# Side-chain substitutions in a minibinder against amidophosphoribosyltransferase

The target was a protein from Gammaproteobacteria annotated as an amidophosphoribosyltransferase, and the sequence used may represent a single domain. The binding site combined a helical surface with an adjacent β-strand and nearby loops. Every structure and binding effect described here was computed, and none was measured.

Target sequence: MTGGYYQTPIKQLLSDFKYRQQMSLARELAHFLARRIYKLIDQEIIAMPQAIQPVPLHWRRQAKRGFNQAQLIANELSQYLNIPVIENIKRLRSTQSQAELDAKQRQHNLDNAFQLRKPITYNSIALVDDVYTTGATMHEISETILQQQTIEIQHWAVARTIISD

Starting minibinder, 63 residues: MRVYIYDKEGSTVIFKNPKSMLKLLKKTKDLDKFDKRFTLYVYEDGKRREMTAEEVIELLEKL

In silico complex, binder last:
């Protein structure tokens, strides 16, 4: 018996099941968020943006998760809202080892974590994330954009937590 | 400084630029009703604090 063949199919099945669970969750969360967005538009609190940009996952979380939940949500949300997903904001590649920074330095390293790789061709966008905490990530991305362009930026998140300073 | 709208009926967080935010709040006919349905947070100097719609209007008009 060749254990390699049996182990490989089983690993693929488990990986496929995990991926399908994440896609199913993303679809449900995107549906929930889309209903909220339409309601806010009907109430004239916001206007429909022309595109959505998922928040790039912080490098440490990307290494741990292997996928970006905000990207998955944005992809599904794009279908519900009929607006494109863009990737104009990218995470900067660190030229220094991030493992050499302590936890507080890693939090502050967020201040230079993003780059506008090419001009945004829309006049209004929304940044999308799965969880909102202090807003620091979305704020940093917005400042990065606004330093170069004058556009309307909304921040959307499916869930929030309350964090004290 | 940033101002956010939290929808109390859900977990949705909305940011608008200051001009758009001021326009929205000044069009609102009942600010007390707005404050019952939405929470306004002001993010300043690394801290987040809750403010009423009237307080946010006063803050933004100084800009």

In the starting model, the binder's second strand lay near the target strand spanning E152–V158 and the target helix bearing L33, R36, I37 and L40. All substitutions were made in the binder. Each variant was compared with the parent sequence, meaning the best design at that point.

## 1. T12I/K16R

The T12I/K16R variant was predicted to bind about as well as the parent sequence. On the second strand, T12 had only grazed the target helix, whereas I12 packed against its R36, I37 and L40. R16 preserved the lysine's hydrogen bond to the target I45 backbone. The added packing brought no evident benefit, and the parent was retained.

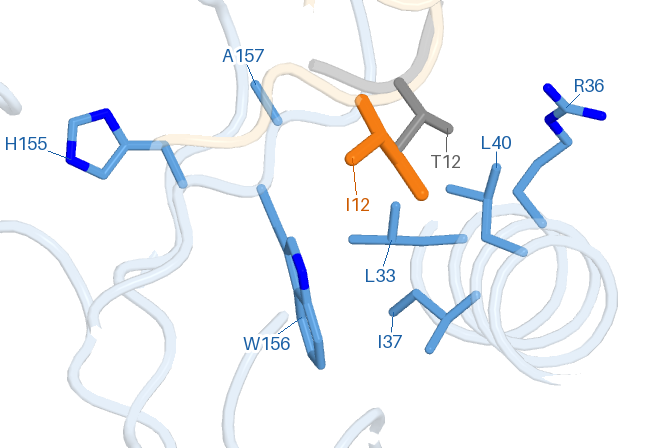
T12I near target R36, I37 and L40, with the old side chain gray, the new one orange and target residues blue. Only one of the repeated predictions is pictured each time, with dashes for its possible hydrogen bonds; the text counts only contacts that most of the models share.

## 2. F15W/K16R/F38L

Modelling of F15W/K16R/F38L indicated unaltered binding. The larger W15 reached target I153 as well as H155, and R16 added a salt bridge to target E152. However, L38 on the third strand lost contact with target L40, and the bridge from binder K27 to target E44 disappeared. Gains and losses may have cancelled.

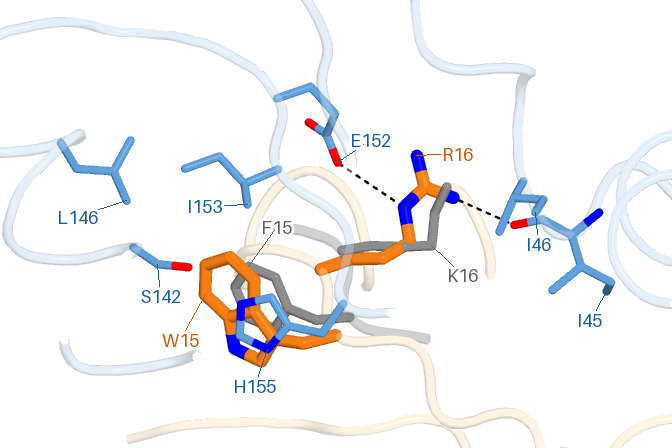
F15W and K16R near target I45, E152, I153 and H155.

## 3. E9R/T12I/R48K

With E9R/T12I/R48K, predicted affinity matched that of the parent sequence. Reversing the charge at loop position 9 removed a salt bridge to target R36, while I12 packed against target L33 and R36. Position 48, already peripheral, made no stable contact. The bridge appeared dispensable, unless the new packing compensated.

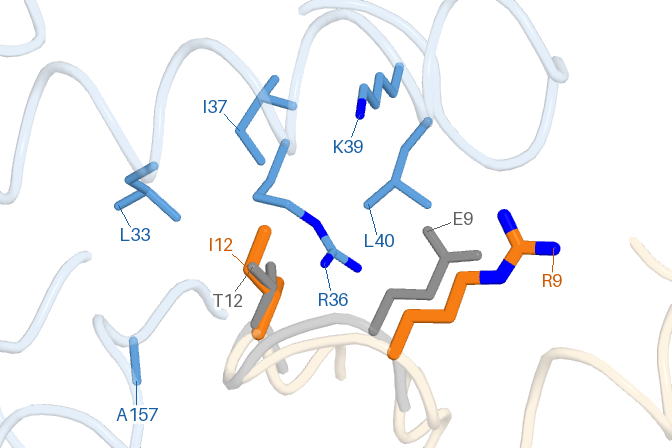
T12I and E9R near target L33, R36 and L40.

## 4. I14Y/S20N

Following I14Y/S20N, the complex showed impaired predicted binding, and the binder could not be placed reliably. I14 had packed against target L40 and I46, and S20, in the first helix, had hydrogen-bonded to target E152. Tyrosine may have been too bulky or polar for that aliphatic patch, but the two effects were not separated.

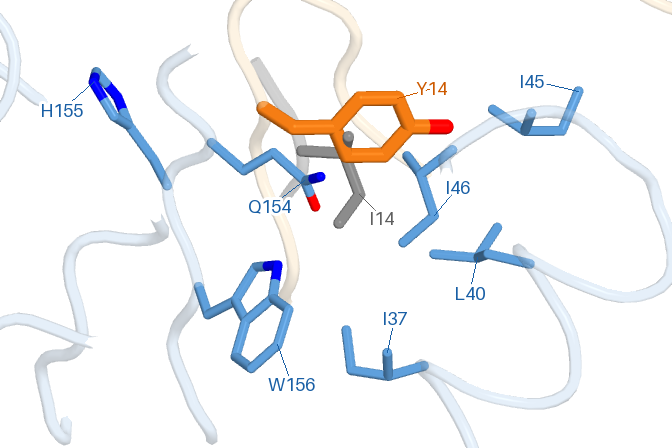
I14Y near target L40, I46 and W156.

## 5. F15V

F15V moved predicted binding in neither direction. Valine retained the packing against target H155 and added a backbone hydrogen bond to target I153. Binder D7 and G10 gained bonds to target R160, while K27 lost its salt bridge. The aromatic ring therefore seemed unnecessary.

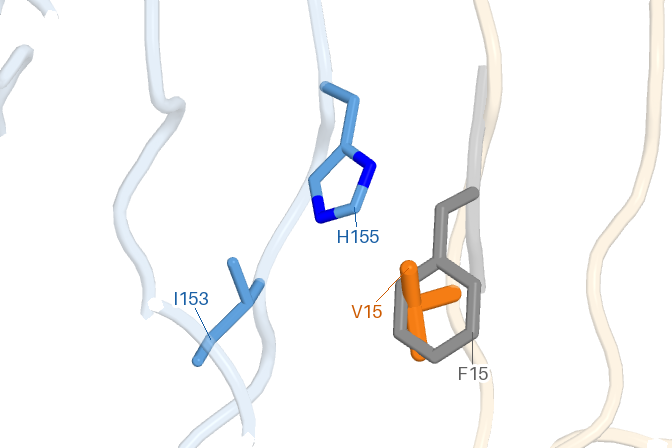
F15V beside target I153 and H155.

## 6. D7V/T12S/Y43V

The D7V/T12S/Y43V variant was a weaker predicted binder than the parent sequence and lacked a reliable binding geometry. The replaced residues, on the first three strands, had all made only marginal target contacts, which left the decline unexplained.

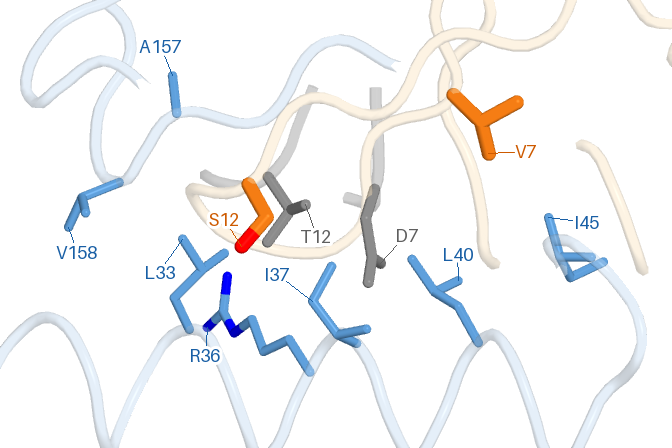
T12S and D7V near target L33, R36 and L40.

## 7. L24Q/Y43W

For L24Q/Y43W, the model returned essentially unchanged binding. Polar Q24 in the first helix largely gave up the leucine's packing against target I45. W43 reached target A136 and H139, where tyrosine had only brushed T134, possibly offsetting that loss.

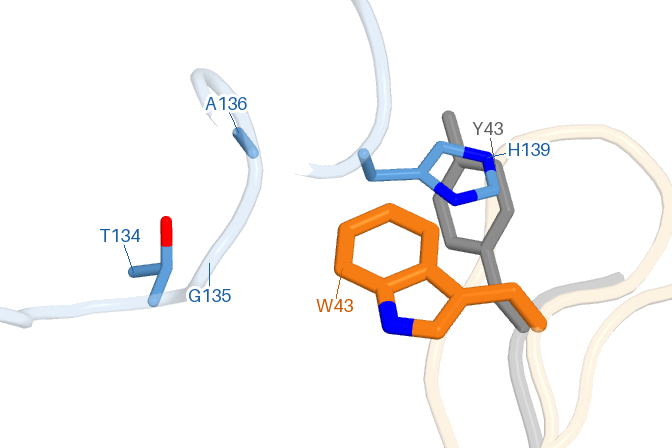
Y43W near target T134, A136 and H139, with the old binder superimposed on the new pose.

## 8. E9D/I14Q/S20E

E9D/I14Q/S20E decreased predicted affinity, and no dependable pose emerged. Glutamine put a polar amide where I14 had met target L40 and I46. E20 put a negative charge where serine had bonded to the acidic target E152, and D9 shortened the partner of target R36. Any of these could have contributed, and the starting design remained the parent.

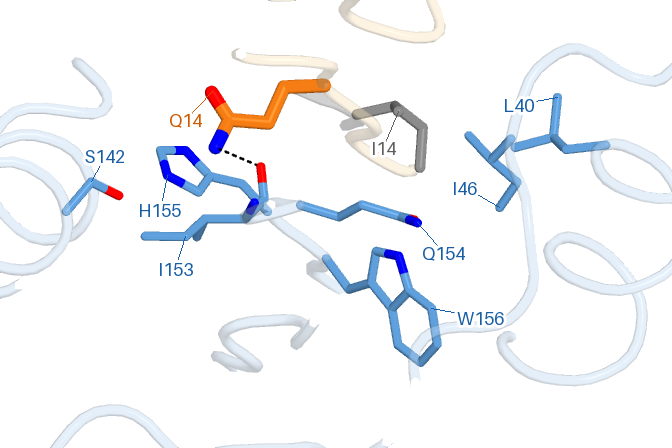
I14Q near target L40, I46 and W156.

## 9. T12M/F15G

After T12M/F15G, the complex showed greatly improved predicted binding. The pose shifted, and the long, nonpolar M12 packed against target L33, I37 and W156, whereas threonine had made only glancing contacts. G15 exchanged side-chain packing on target H155 for a backbone hydrogen bond to it. On the binder's first strand, R2 gained contacts with target I153 and H155, and Y4 with Y132.

Removing the side chain at position 15 plausibly let the strands pair more closely, although this variant could not apportion the credit. It became the parent sequence.

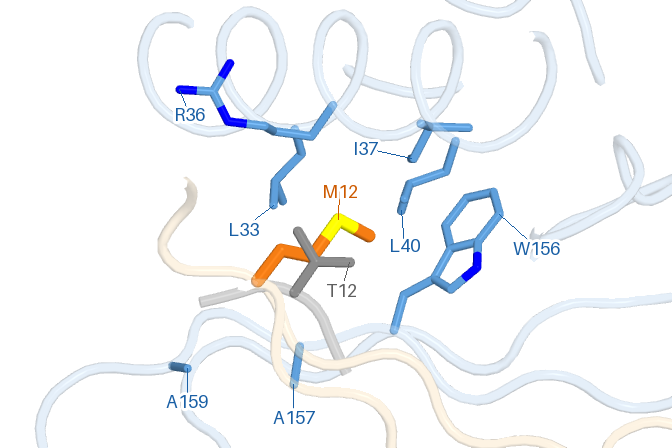
T12M near target L33, I37 and W156.

## 10. I14A

I14A sent predicted binding sharply downward. Isoleucine had packed against target L40, I46 and W156, whereas alanine scarcely reached the target. Binder R2 and Y4 also lost contacts. Together with the tyrosine and glutamine variants, this suggested a need for a substantial aliphatic side chain.

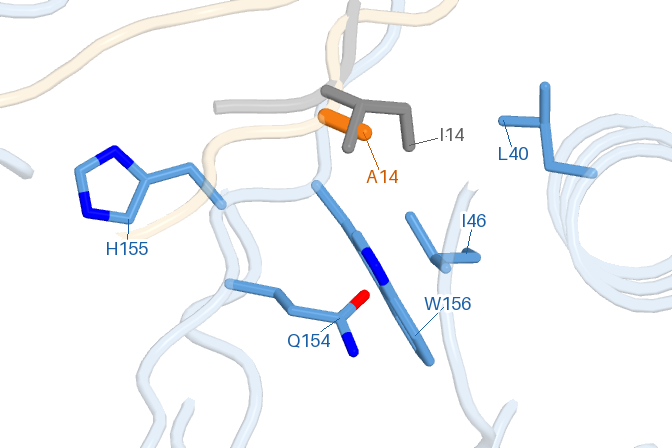
I14A near target L40, I46 and W156.

## 11. V13G

The V13G variant was predicted to be a much weaker binder than the parent sequence. Glycine kept the backbone hydrogen bond to target A157 but lost the packing against target Y132 and A159. Valine probably contributed both nonpolar contact and the strand preference of a β-branched residue.

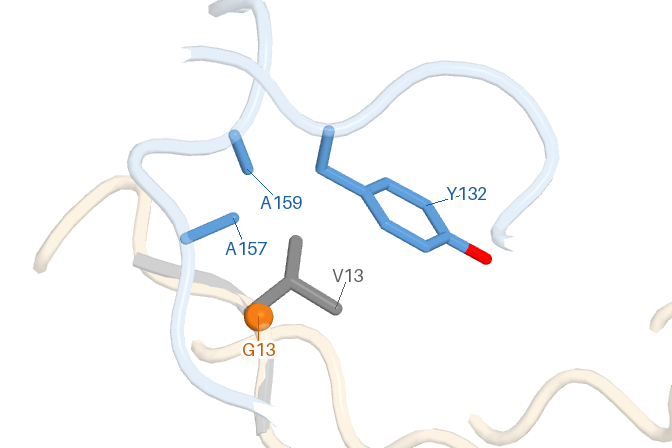
V13G near target Y132, A157 and A159.

## 12. G15V

Modelling of G15V indicated severely impaired binding. Valine packed against target H155 at the expense of the backbone hydrogen bond. The pose shifted, and binder R2 left target I153 and H155 for E143. Valine had been as acceptable as phenylalanine in the starting design, so both side chains probably obstructed the arrangement that glycine allowed.

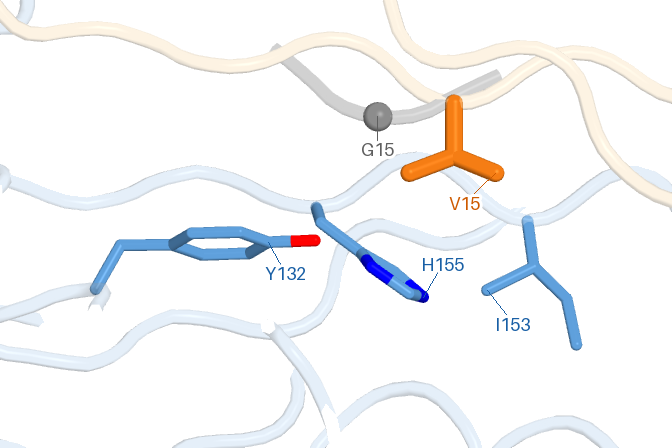
G15V near target Y132, I153 and H155.

## 13. V13G/G15V/K16R

With V13G/G15V/K16R, predicted affinity fell far below that of the parent sequence. The backbone partner of position 13 moved from target A157 to H155, and that of position 15 from H155 to I153, indicating a two-residue slip in strand register. R16 kept the bond to target I45. Relocating the glycine evidently did not reproduce its benefit.

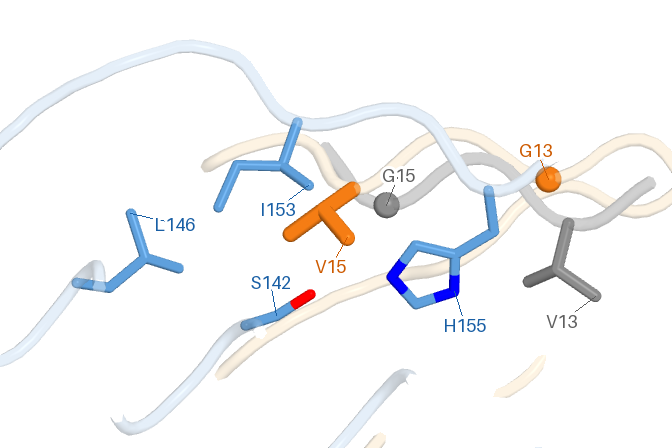
V13G and G15V near target I153 and H155, with the old binder superimposed on the new pose.

## 14. M12I

Following M12I, the complex showed improved predicted binding. Isoleucine retained target L33 and I37 and exchanged W156 for R36. Its β-branching may have steadied the strand while keeping a nonpolar face against the helix. Isoleucine had brought no gain in variants 1 and 3, so its value possibly depended on the pose adopted with G15. M12I was carried forward.

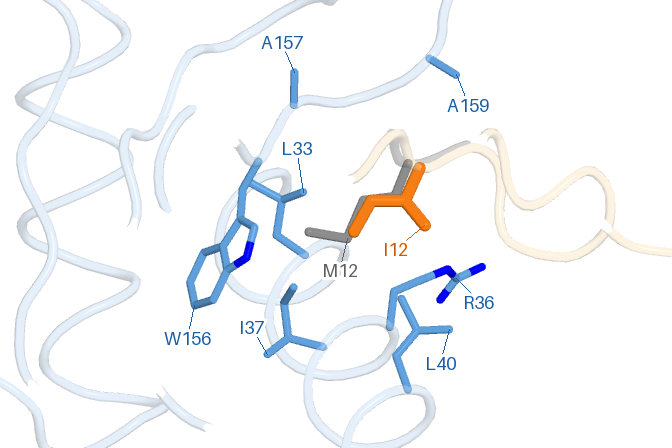
M12I near target L33, R36, I37 and W156.

## 15. R2H/I5M/N17P

R2H/I5M/N17P moved predicted binding upward. H2 preserved the hydrogen bond to the target I153 backbone and added one to H155. M5, also on the first strand, packed against target I45, which isoleucine had hardly reached. In the loop after the second strand, P17 replaced a hydrogen bond to target E152 with packing, and may have stiffened the backbone. Their individual contributions were unresolved, and all three entered the parent sequence.

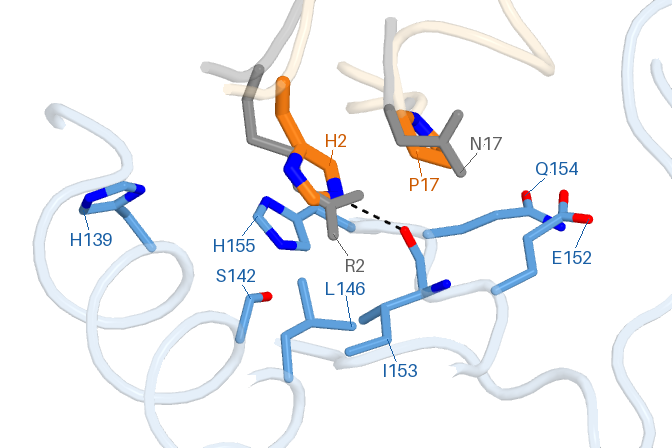
R2H and N17P near target E152, I153 and H155.

## 16. V13G/G15V

The V13G/G15V variant was a far weaker predicted binder than the updated parent. The register slipped again, pairing G13 with target H155 and V15 with I153. Position 13 lost its packing against target Y132 and A159, and binder H2 moved to target E143 and L146. The slip therefore did not require K16R.

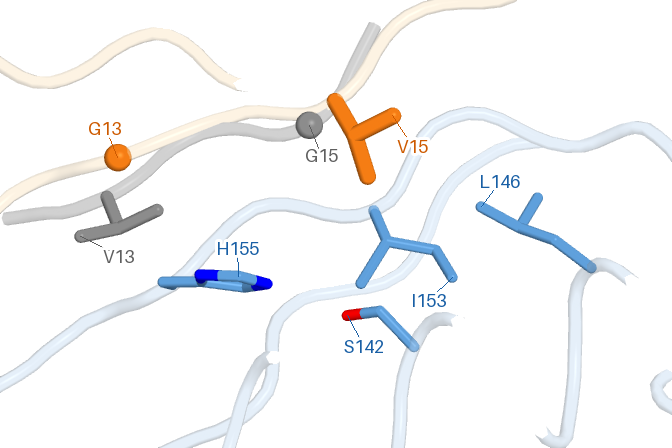
V13G and G15V near target L146, I153 and H155, with the old binder superimposed on the new pose.

## 17. V13G/Y43S

For V13G/Y43S, the model returned greatly impaired binding. G13 lost the valine's packing and paired with target H155 instead of A157. On the third strand, S43 lost the packing and hydrogen bonds that tyrosine had made with target Y132 and T134. The earlier result for V13G alone suggested that it could account for the decline.

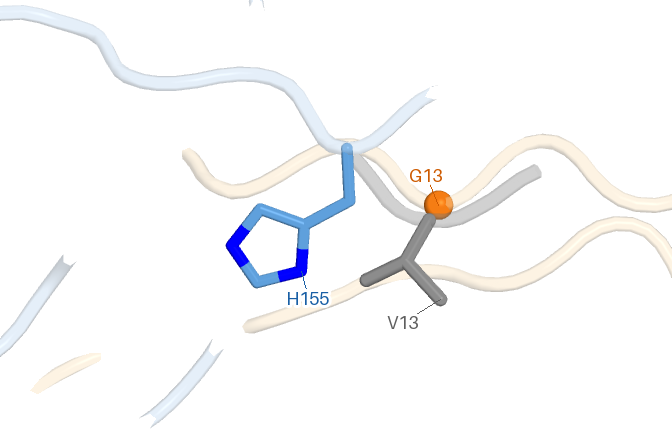
V13G beside target H155, with the old binder superimposed on the new pose.

## 18. Y43S

With Y43S alone, predicted affinity was comparable to that of the parent sequence, which was kept. Serine again gave up target Y132 and only grazed T134, while binder Y6 gained packing against target I162. The tyrosine's contacts thus appeared expendable, implicating V13G in the preceding loss.

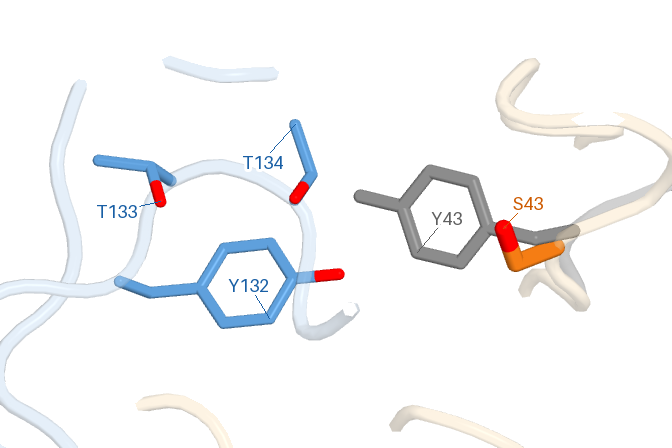
Y43S near target Y132, T133 and T134.

## 19. S11T/G15V/K16R

After S11T/G15V/K16R, the complex showed severely impaired predicted binding. T11, on the second strand, lost the serine's backbone pairing with target A159 and instead contacted R36, A157 and R160. V15 paired with target I153 rather than H155 as the pose shifted. A new salt bridge from R16 to target E152 did not compensate. G15V was the likeliest cause, given its effect alone.

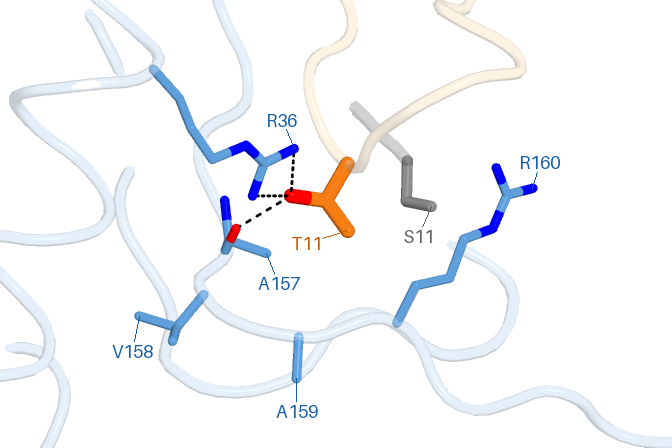
S11T near target R36, A157, A159 and R160, with the old binder superimposed on the new pose.

## The best design and the preferences of the site

The best design was variant 15, which carried R2H, I5M, T12I, F15G and N17P relative to the start. It had a confidently modelled interface and was predicted to bind far better than the starting design.

Final sequence: MHVYMYDKEGSIVIGKPPKSMLKLLKKTKDLDKFDKRFTLYVYEDGKRREMTAEEVIELLEKL

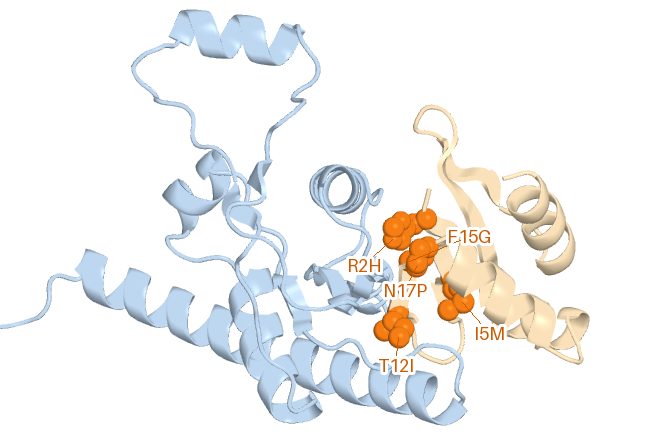
The final complex, with the target pale blue, the binder pale orange and side chains that differ from the start as orange spheres.

The predictions favored a binder strand paired in a specific register, with S11, V13 and G15 bonded through the backbone to target A159, A157 and H155, respectively. They favored glycine at position 15 and nonpolar side chains just before it: isoleucine at 12 against target F32, L33 and R36, valine at 13 against Y132 and A159, and isoleucine at 14 against L40 and W156. Binder H2, M5 and P17 were favored as a group around this core, while position 43 tolerated serine despite the lost contacts.

The changes to avoid, according to the models, were glycine at 13, alanine at 14 and valine in place of G15. Tyrosine and glutamine at 14 were also suspect, although neither was tested alone. Added peripheral contacts, including salt bridges, did not make up for a displaced strand or lost core packing.